# Optimising an antibody Fv against a Kribbella recombinase family protein

The target is a recombinase family protein from Kribbella, and the sequence shown may be a single domain of it.

Target sequence: MTGKAPAVAYVNANLLITESEVTRVRESMARFADEWGYDLDRVHVEDRTSGRSAFNAMVTQLTAEDITTVLVPSLHHFAGIGHPVEVKNHLQLLTAGRVIPTGTT

Starting antibody Fv, with VH (H:) and VL (L:) each numbered sequentially from its first residue: VH: QVQLQQSGAEVKKPGSSVKVSCKASGGSLNNYIISWVRQAPGQGLEWMGGILPLLDNTNYAQKFQGRVTITADESTSTAYMELSSLRSEDTAVYYCAQNHSDIRVLYYWGKGTLVTVSS VL: SYVLTQPPSASGTPGQRVAISCSGSNSNTRYKGTHWYQQLPGAAPKLLIYSNNKRASGVPDRFSGSNSGTSASLAISRLQSEDEADYYCAARKITGIILVFGGGTKVTVL

In silico complex, binder last:
């Protein structure tokens, strides 16, 4: 059995209008992970009540578990943290790995 | 070019705390890894901890866990290292350092701050 | 608790090649990449080599880095009197910002 590379995902639900959109994005990211050989361990979801605590939890998981791949629907999901390209670059600095936009809404 | 300007030398009594500052004159701290490295007289380099302010990520070497606090103030482009419960063994030069934009290791170094702990 | 081990000293005469080893534990797979710093007397450290073998900007090509197994090496070819300094290897955790230094090697130019 071939092992899949570990990954986590980040979703800013504040960019999405409905809970059904959040569900569709999560399912699409899980499908992307399966198709491209990632073992998607967790989807960190930011909502109206979390501020950036989901993002911070993701960063903690990345370094605690040495996970080098972050999936995100698009880089705009980082806009609550900082400039999207800068956040991507800093996550890649932190992990020596990649932030991969999956192309979902 | 980034220049890191550190606060001046300090003399402290055992049991007190010291807070050393490190101001980045050439840019924002928010986009960089900022680390603190100390060197006791005649000794080697010792990484104490660091911060990546944009990601709200702070880590400490186990030896200093519980005594060291590293923070950053982006509005003043200044990082801080506070070491509490000082002992004579904490007498050292304390350096701040940061990475270059695409190099993941420490590249720019401050000149160091001597902290002397004596009774 | 990751430890990088360097010889405490090395020496050579001008024009010679000096090499400094940096040994790590295989049991700690959570660290990757070897970096090298030079510290001239009275100065802050200066990055020489990063990611095993890449020279930092402005570093002469007589400084080179290499890896073999769990050991890394910094080589100084065509040794010059200004190369007399302390040299530190360092390794960074695979993820995160944690960095570990070796104990340092004093290079003496005879």
């Amino acid at each position: 059995m071939t092992g899949k590379a570990p990954a986590v995902a980040y979703v800013n639900a504040n960019l999405l209008i409905t809970e059904s959109e959040v569900t569709r994005v999560r399912e699409s990211m899980a499908r992307f992970a399966d198709e491209w050989g990632y073992d998607l361990d967790r989807v960190h979801v930011e909502d109206r009540t979390s501020g950036r605590s989901a993002f911070n939890a993701m960063v903690t998981q990345l370094t605690a578990e040495d996970i080098t791949t972050v999936l995100v629907p698009s880089l705009h999901h980082f806009a609550g943290i900082g400039h999207p390209v800068e956040v991507k670059n800093h996550l890649q600095l932190l992990t020596a790995g990649r932030v991969i936009p999956t192309g979902t809404t | 070019q980034v220049q890191l300007q550190q606060s001046g030398a300090e003399v402290k009594k055992p049991g007190s705390s010291v807070k050393v500052s490190c101001k980045a004159s050439g840019g924002s701290l928010n986009n960089y890894i900022i680390s603190w490295v100390r060197q006791a007289p005649g000794q080697g380099l010792e990484w104490m901890g660091g911060i990546l302010p944009l990601l709200d990520n702070t880590n400490y070497a186990q030896k200093f866990q519980g005594r060291v606090t590293i923070t950053a103030d982006e509005s003043t482009s200044t990082a801080y290292m506070e070491l509490s419960s000082l002992r004579s063994e904490d007498t050292a030069v304390y350096y701040c350092a940061q990475n270059h934009s695409d190099i993941r290791v420490l590249y720019y170094w401050g000149k160091g701050t001597l902290v002397t702990v004596s009774s | 608790s990751y430890v990088l081990t360097q010889p405490p000293s090395a020496s050579g005469t001008p024009g010679q090649r000096v090499a400094i080893s940096c040994s790590g534990s295989n049991s700690n797979t959570r660290y990757k990449g070897t970096h090298w710093y030079q510290q001239l007397p009275g100065a802050a450290p200066k990055l020489l080599i990063y990611s095993n073998n890449k020279r930092a900007s402005g570093v002469p090509d007589r400084f080179s880095g290499s890896n073999s197994g769990t050991s890394a090496s910094l080589a100084i070819s065509r040794l010059q009197s200004e190369d007399e300094a302390d040299y530190y290897c360092a390794a960074r955790k695979i993820t995160g910002i944690i960095l570990v230094f070796g104990g340092g090697t004093k290079v003496t130019v005879l």

Whether a mutation strengthens, weakens or preserves binding was judged by computation, and the structures are likewise models, not measurements.

## 1. L:T95V

The first design changed a residue in CDR-L3 of the starting antibody. L:Thr95 made a side-chain hydrogen bond to the backbone of target Leu62 and another hydrogen bond to target Asp66, and it rested against target Thr63, Asp66 and Thr95. Valine is close to threonine in size but has no hydroxyl group.

Predicted affinity increased, and L:T95V was carried forward as the new parent. L:Val95 gave up both hydrogen bonds but packed against target Leu62, Thr63, Asp66 and Thr95. Hydrogen bonds from H:Asp56 to target Asn56 and from L:Lys93 to the backbone of target Thr63 also disappeared. The likely reason for the gain is that a compact, nonpolar side chain suits this spot better than a polar one.

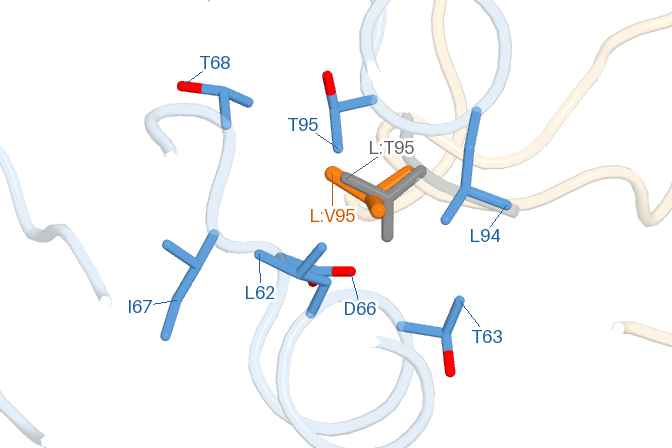
Close-up of L:T95V, with the old side chain in gray, the new one in orange and target residues, including Leu62, Thr63, Asp66 and Thr95, in blue. Only one of the repeated predictions is pictured each time, with dashes for its possible hydrogen bonds; a bond that most other predictions lack is treated as absent in the text.

## 2. H:N31W/H:L54P

This design paired a mutation in CDR-H1 with one in CDR-H2. In the parent, the backbone of H:Asn31 hydrogen-bonded to target His90. The backbone of H:Leu54 did the same with target Arg52, while its side chain covered target Glu86, Val87 and His90.

The pair ranked lower than the parent, which was kept. H:Trp31 held the backbone hydrogen bond and reached both Val87 and His90 of the target, but H:Pro54 was left with only marginal contact to target Arg52. H:Leu55 also lost its packing against target Leu91 and Leu94. Proline's small ring probably covers less of the target than leucine did, though the two mutations were not tested apart.

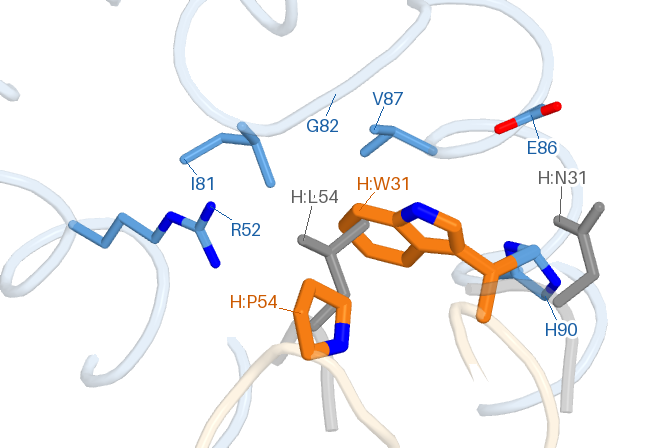
Close-up of H:N31W/H:L54P, with the old binder laid onto the new pose and target Arg52, Glu86, Val87 and His90 among the residues drawn.

## 3. H:L55M/H:R104F

The next design combined CDR-H2 and CDR-H3. H:Leu55 hydrogen-bonded through its backbone to target Arg52 and packed against target Phe55, His90, Leu91 and Leu94. H:Arg104 used its side chain to hydrogen-bond to the backbone of target Leu93, and also lay against target Leu93 and Ala96.

The combination was predicted to be strongly damaging, so the parent stayed in place. H:Met55 contacted target Phe55, Val87, His90 and Leu91, without the backbone bond or the contact with Leu94. H:Phe104 only grazed target Leu93. Phenylalanine cannot replace arginine's side-chain hydrogen bond, which may account for part of the loss, but this design alone cannot divide the blame.

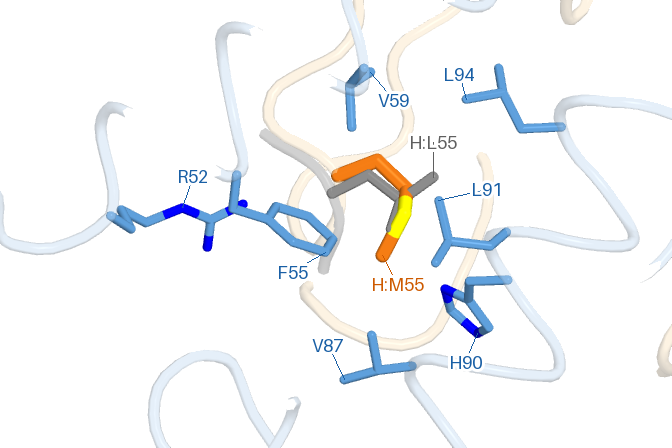
Close-up of H:L55M from this double mutation, with target Arg52, Phe55, Val59, Val87, His90, Leu91 and Leu94.

## 4. L:V95W

Here CDR-L3 position 95 was changed again, from the valine that contacted target Leu62, Thr63, Asp66 and Thr95 to the much larger, aromatic tryptophan.

Predicted affinity decreased sharply, and the parent was retained. Of the four contacts, L:Trp95 kept only the one with target Thr95, and the salt bridge between L:Arg30 and target Asp66 was lost nearby. Tryptophan is probably too bulky for the space that valine fills.

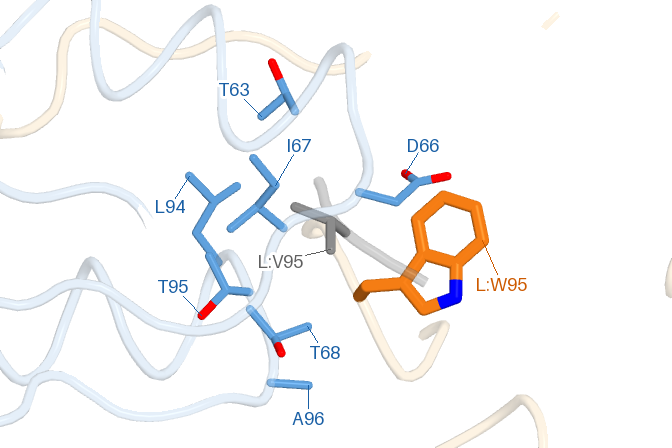
Close-up of L:V95W, with target Thr63, Asp66, Ile67, Thr68, Leu94, Thr95 and Ala96.

## 5. H:L52I

H:Leu52, in CDR-H2, lay against target His90 and Leu94. Isoleucine has the same number of atoms and the same nonpolar character, but is branched differently.

The mutation was predicted to be tolerated, with no real change in rank, and the parent was not replaced. H:Ile52 packed against the same two target residues. H:Asp56 regained a hydrogen bond to target Asn56, while H:Asn99 lost contact with target Leu93. Similar size and polarity plausibly explain the similar result.

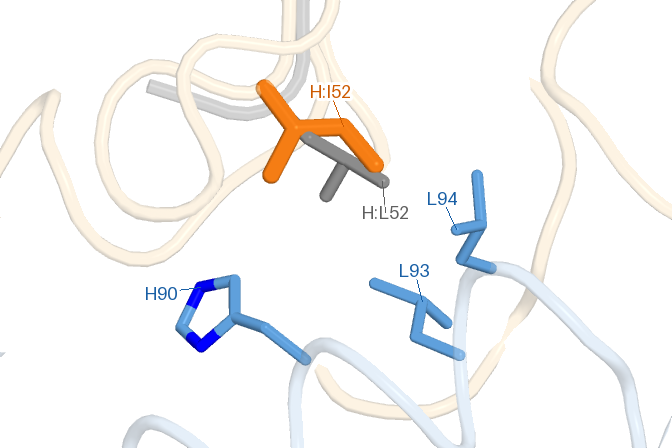
Close-up of H:L52I, with target His90, Leu93 and Leu94.

## 6. H:S101R

H:Ser101 sat in CDR-H3 at the margin of the interface, with only slight contact to target Leu93. Arginine brought a long, positively charged side chain.

This design ranked level with the parent, which was kept. H:Arg101 formed a salt bridge with target Glu86, as expected for opposite charges. H:Asp56 again hydrogen-bonded to target Asn56, and H:Asn99 lost its contact with target Leu93. The contacts do not show why a new salt bridge brought no predicted gain.

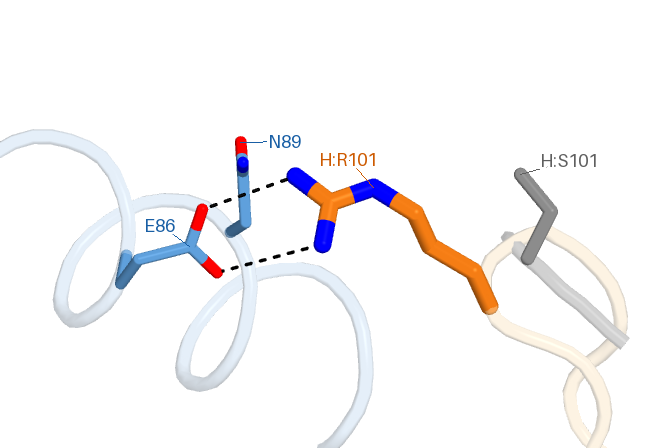
Close-up of H:S101R, with target Glu86 and Asn89.

## 7. H:L29F

In CDR-H1, H:Leu29 touched the target through a backbone hydrogen bond to His90. Phenylalanine exchanged one nonpolar side chain for a larger, aromatic one.

Predicted affinity was essentially unchanged, and the parent remained the same. H:Phe29 made no lasting contact with the target, so the hydrogen bond to His90 was gone, while L:Arg30 gained packing against target Asp66. It seems that the bond at position 29 contributed little, or that its loss was offset elsewhere.

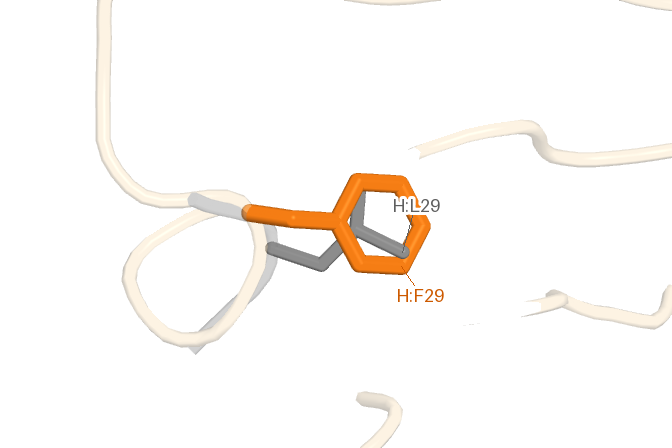
Close-up of H:L29F, where no target residue is close enough to be drawn.

## 8. H:L55M

This design tested the CDR-H2 mutation H:L55M by itself. As before, the parent's H:Leu55 had a backbone hydrogen bond to target Arg52 and packed against target Phe55, His90, Leu91 and Leu94.

On its own, the mutation ranked lower, and the parent was kept. H:Met55 preserved the backbone bond and the contacts with target Phe55, His90 and Leu91. It exchanged Leu94 for Val59 and Val87. The contact list does not clearly explain the drop, since as much was gained as lost. The result does suggest that H:L55M contributed to the poor showing of H:L55M/H:R104F, whose larger fall hints at a further cost from H:R104F.

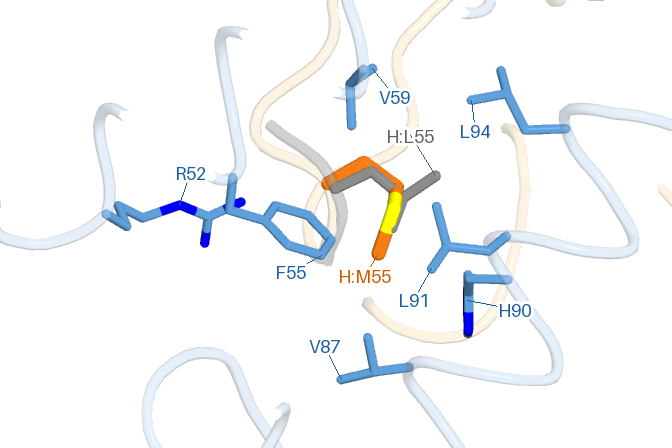
Close-up of H:L55M, with target Arg52, Phe55, Val59, Val87, His90, Leu91 and Leu94.

## 9. L:V95Y

L:Val95, still packed against target Leu62, Thr63, Asp66 and Thr95, was replaced by tyrosine, which is aromatic like tryptophan but somewhat smaller and carries a hydroxyl group.

The mutation was predicted to be severely damaging, and the parent was unchanged. The modelled position of L:Tyr95 was too uncertain for its contacts to be described. Its size is the likely problem, as it appeared to be for tryptophan.

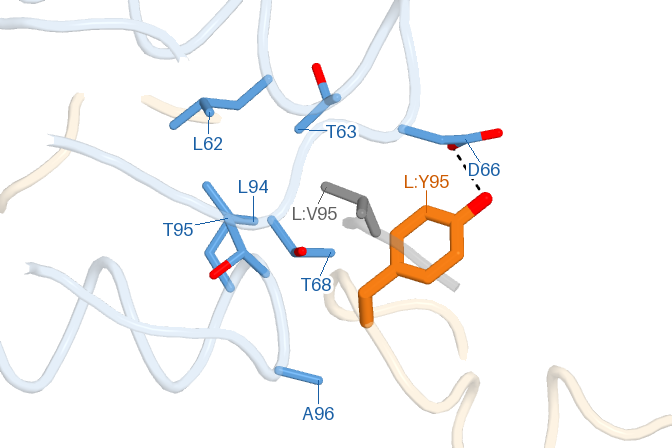
Close-up of L:V95Y, with target Leu62, Thr63, Asp66, Thr68, Leu94, Thr95 and Ala96.

## 10. H:D56Y/L:R30E

One mutation here fell in CDR-H2 and the other in CDR-L1. H:Asp56 sat near target Arg52 and Asn56 but made little of either. L:Arg30 formed a salt bridge with target Asp66 and a side-chain hydrogen bond to the backbone of target Ala64.

The pair ranked about equal to the parent, which was retained. H:Tyr56 packed against target Arg52, whereas L:Glu30 had no stable contact, as might be expected of a negative charge facing Asp66. L:Tyr31 gained contact with target Ala96, but H:Arg104 lost both its contact there and its hydrogen bond to the backbone of Leu93. A benefit from one mutation may have hidden a cost from the other; the pair cannot tell us.

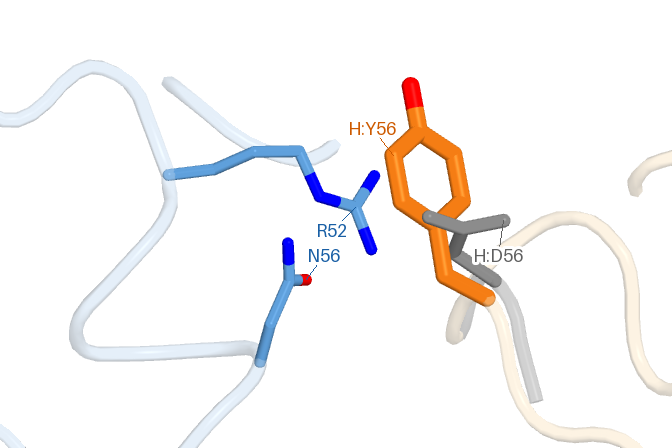
Close-up of H:D56Y from this double mutation, with target Arg52 and Asn56.

## 11. L:V95I

At CDR-L3 position 95, the valine contacting target Leu62, Thr63, Asp66 and Thr95 gave way to isoleucine, which is nonpolar too and only one carbon larger.

Predicted affinity decreased, though less severely than with the aromatic residues, and valine stayed in the parent. L:Ile95 touched target Thr63, Asp66, Thr68 and Thr95, gaining Thr68 but losing Leu62. Even a small increase in size seems unwelcome here.

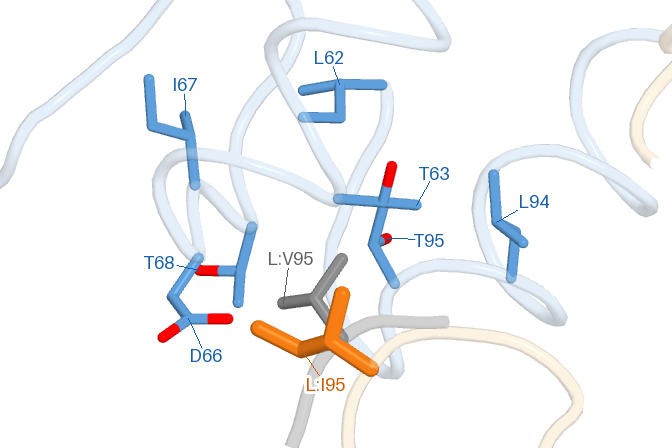
Close-up of L:V95I, with target Leu62, Thr63, Asp66, Ile67, Thr68, Leu94 and Thr95.

## 12. H:L54F/H:D56E

Both mutations lay in CDR-H2. H:Leu54 packed against target Glu86, Val87 and His90 and hydrogen-bonded through its backbone to target Arg52. H:Asp56 had only weak contact with target Arg52 and Asn56. Phenylalanine added an aromatic ring, and glutamate kept the negative charge on a longer side chain.

The pair was predicted to be advantageous and became the new parent. H:Phe54 covered the same three target residues, though without the backbone bond. H:Glu56 formed a salt bridge with target Arg52 and a hydrogen bond to target Asn56. H:Arg104 also gained a hydrogen bond to the backbone of target Leu94. Glutamate's extra length probably helps it engage Arg52, but the gain belongs to the pair.

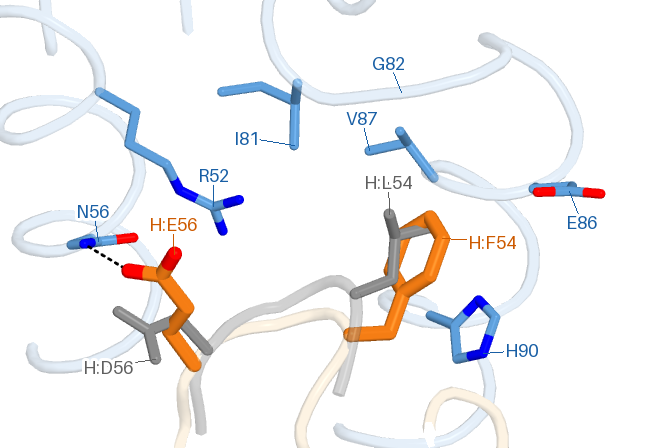
Close-up of H:L54F/H:D56E, with target Arg52, Asn56, Glu86, Val87 and His90 among the residues drawn.

## 13. H:R104I

In the new parent, H:Arg104 of CDR-H3 made side-chain hydrogen bonds to the backbone of target Leu93 and Leu94 and packed against both. Isoleucine is shorter, uncharged and nonpolar.

Predicted affinity decreased greatly, and the parent was kept. H:Ile104 retained only packing against target Leu93. On the light chain, L:Arg30 lost its salt bridge with target Asp66, while L:Arg92 gained a hydrogen bond to the backbone of Leu93. Isoleucine's side chain cannot form hydrogen bonds, which probably explains much of the loss.

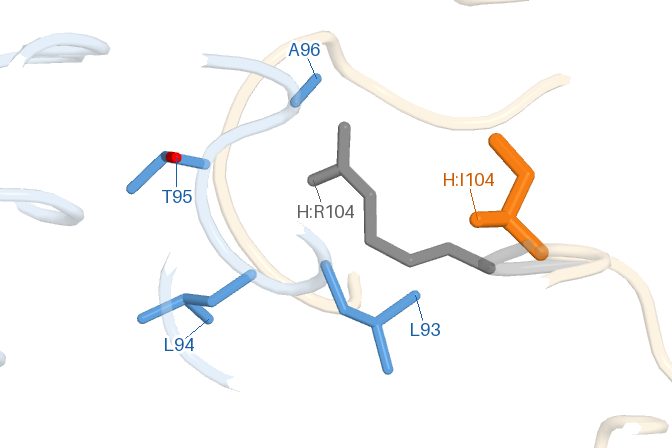
Close-up of H:R104I, with target Leu93, Leu94, Thr95 and Ala96.

## 14. H:L52R

H:Leu52, in CDR-H2, now had only light contact with target His90. Arginine replaced it with a longer, positively charged side chain.

The design ranked far lower, so leucine remained in the parent. H:Arg52 did hydrogen-bond to target His90, and the backbone of H:Phe54 regained its bond to target Arg52. Against that, H:Asn31 no longer packed against His90, and H:Arg104 lost its bond to the backbone of Leu94. These changes do not fully explain so large a drop, but one new hydrogen bond was evidently not enough.

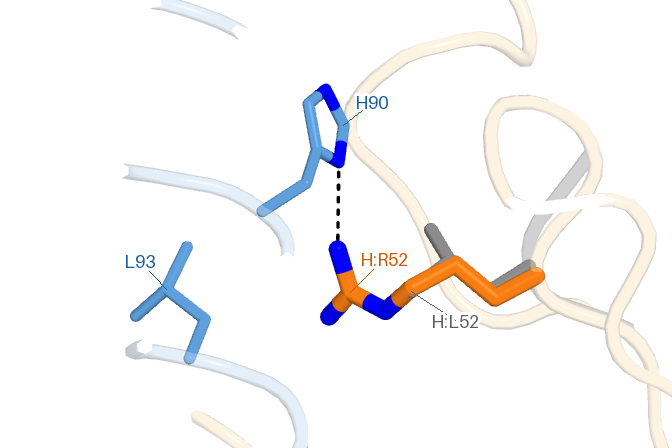
Close-up of H:L52R, with target His90 and Leu93.

## 15. H:L52Y

The same H:Leu52, lightly touching target His90, was changed to tyrosine, which combines an aromatic ring with a hydroxyl group and has no charge.

Predicted affinity increased by a large margin, making this design the new parent. H:Tyr52 hydrogen-bonded to target His90 and packed against both His90 and Leu94. The backbone of H:Phe54 also hydrogen-bonded to target Arg52. The advantage probably comes from tyrosine offering a broad ring and a polar group together.

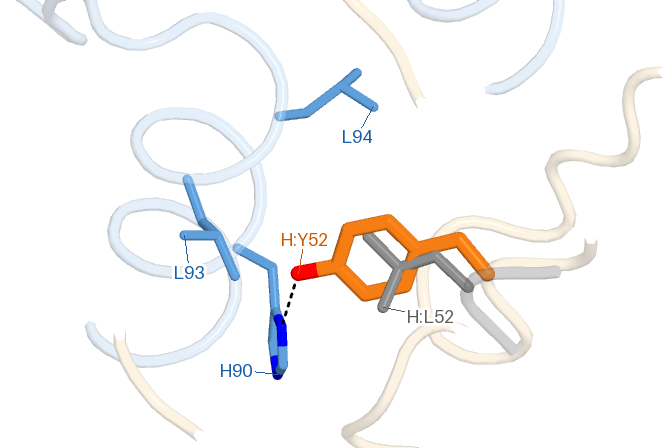
Close-up of H:L52Y, with target His90, Leu93 and Leu94.

## 16. H:F54E/H:N57W

Two CDR-H2 residues changed together. H:Phe54 packed against target Glu86, Val87 and His90 and had a backbone hydrogen bond to target Arg52. H:Asn57 lay against target Val59.

The pair was predicted to be strongly damaging, and the parent stood. H:Glu54 kept contact with target His90 but placed its negative charge near that of target Glu86. H:Trp57 reached target Val59, Thr63 and Leu94, yet H:Glu56 lost its hydrogen bond to target Asn56. Repulsion between the two glutamates is a likely contributor, although the share due to H:N57W is unknown.

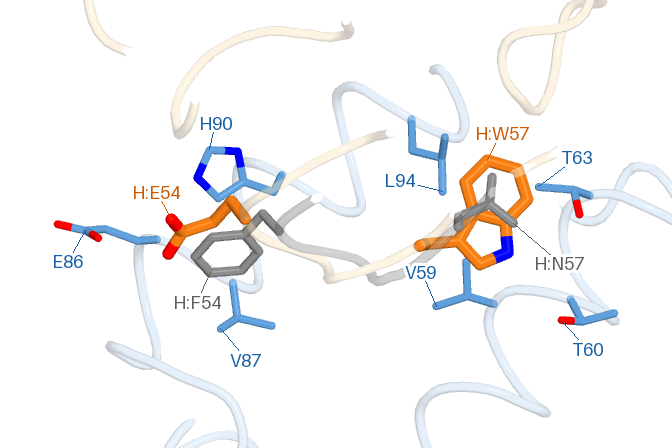
Close-up of H:F54E/H:N57W, with target Val59, Thr60, Thr63, Glu86, Val87, His90 and Leu94.

## The best design

The best design overall was H:L52Y in the background of L:T95V and H:L54F/H:D56E. It ranked far higher than the starting antibody, and its interface was modelled with confidence.

Final antibody Fv: VH: QVQLQQSGAEVKKPGSSVKVSCKASGGSLNNYIISWVRQAPGQGLEWMGGIYPFLENTNYAQKFQGRVTITADESTSTAYMELSSLRSEDTAVYYCAQNHSDIRVLYYWGKGTLVTVSS VL: SYVLTQPPSASGTPGQRVAISCSGSNSNTRYKGTHWYQQLPGAAPKLLIYSNNKRASGVPDRFSGSNSGTSASLAISRLQSEDEADYYCAARKIVGIILVFGGGTKVTVL

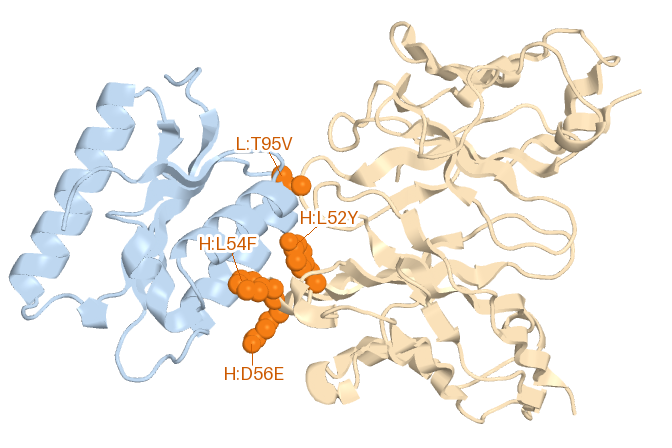
The whole final complex, with the target in pale blue, the binder in pale orange and the side chains that differ from the start as orange spheres.

## What this target wants from a binder

The predictions favor a heavy chain that covers the target's nonpolar and aromatic surface with CDR-H2. Position H:52, facing target His90 and Leu94, did best with tyrosine; leucine and isoleucine were equivalent to each other, and arginine was poor. At H:55, leucine was preferred to methionine against target Phe55, His90, Leu91 and Leu94. At H:54, a large nonpolar side chain appears to suit target Val87 and His90, while a negative charge near Glu86 is best avoided. That advice is less certain, because every mutation at H:54 was paired with another.

Charge and hydrogen bonding matter at the edges. H:Glu56 can pair with target Arg52, though its benefit was never separated from that of H:Phe54. H:Arg104 is worth keeping for its bonds to the backbone of target Leu93 and Leu94: isoleucine alone was very costly, and phenylalanine failed alongside H:L55M. L:Arg30 and L:Lys93 both offer positive charge to target Asp66, but the neutral result of H:D56Y/L:R30E leaves the importance of L:Arg30 open.

L:95 calls for a small, nonpolar side chain beside target Leu62, Thr63, Asp66 and Thr95. Valine outranked threonine and isoleucine, and tyrosine and tryptophan were much worse. H:29 and H:101 each tolerated the one mutation tried there. The broader lesson is that a new contact is no guarantee of a gain: the salt bridge from H:Arg101 and the hydrogen bond from H:Arg52 both formed in the models without improving predicted affinity.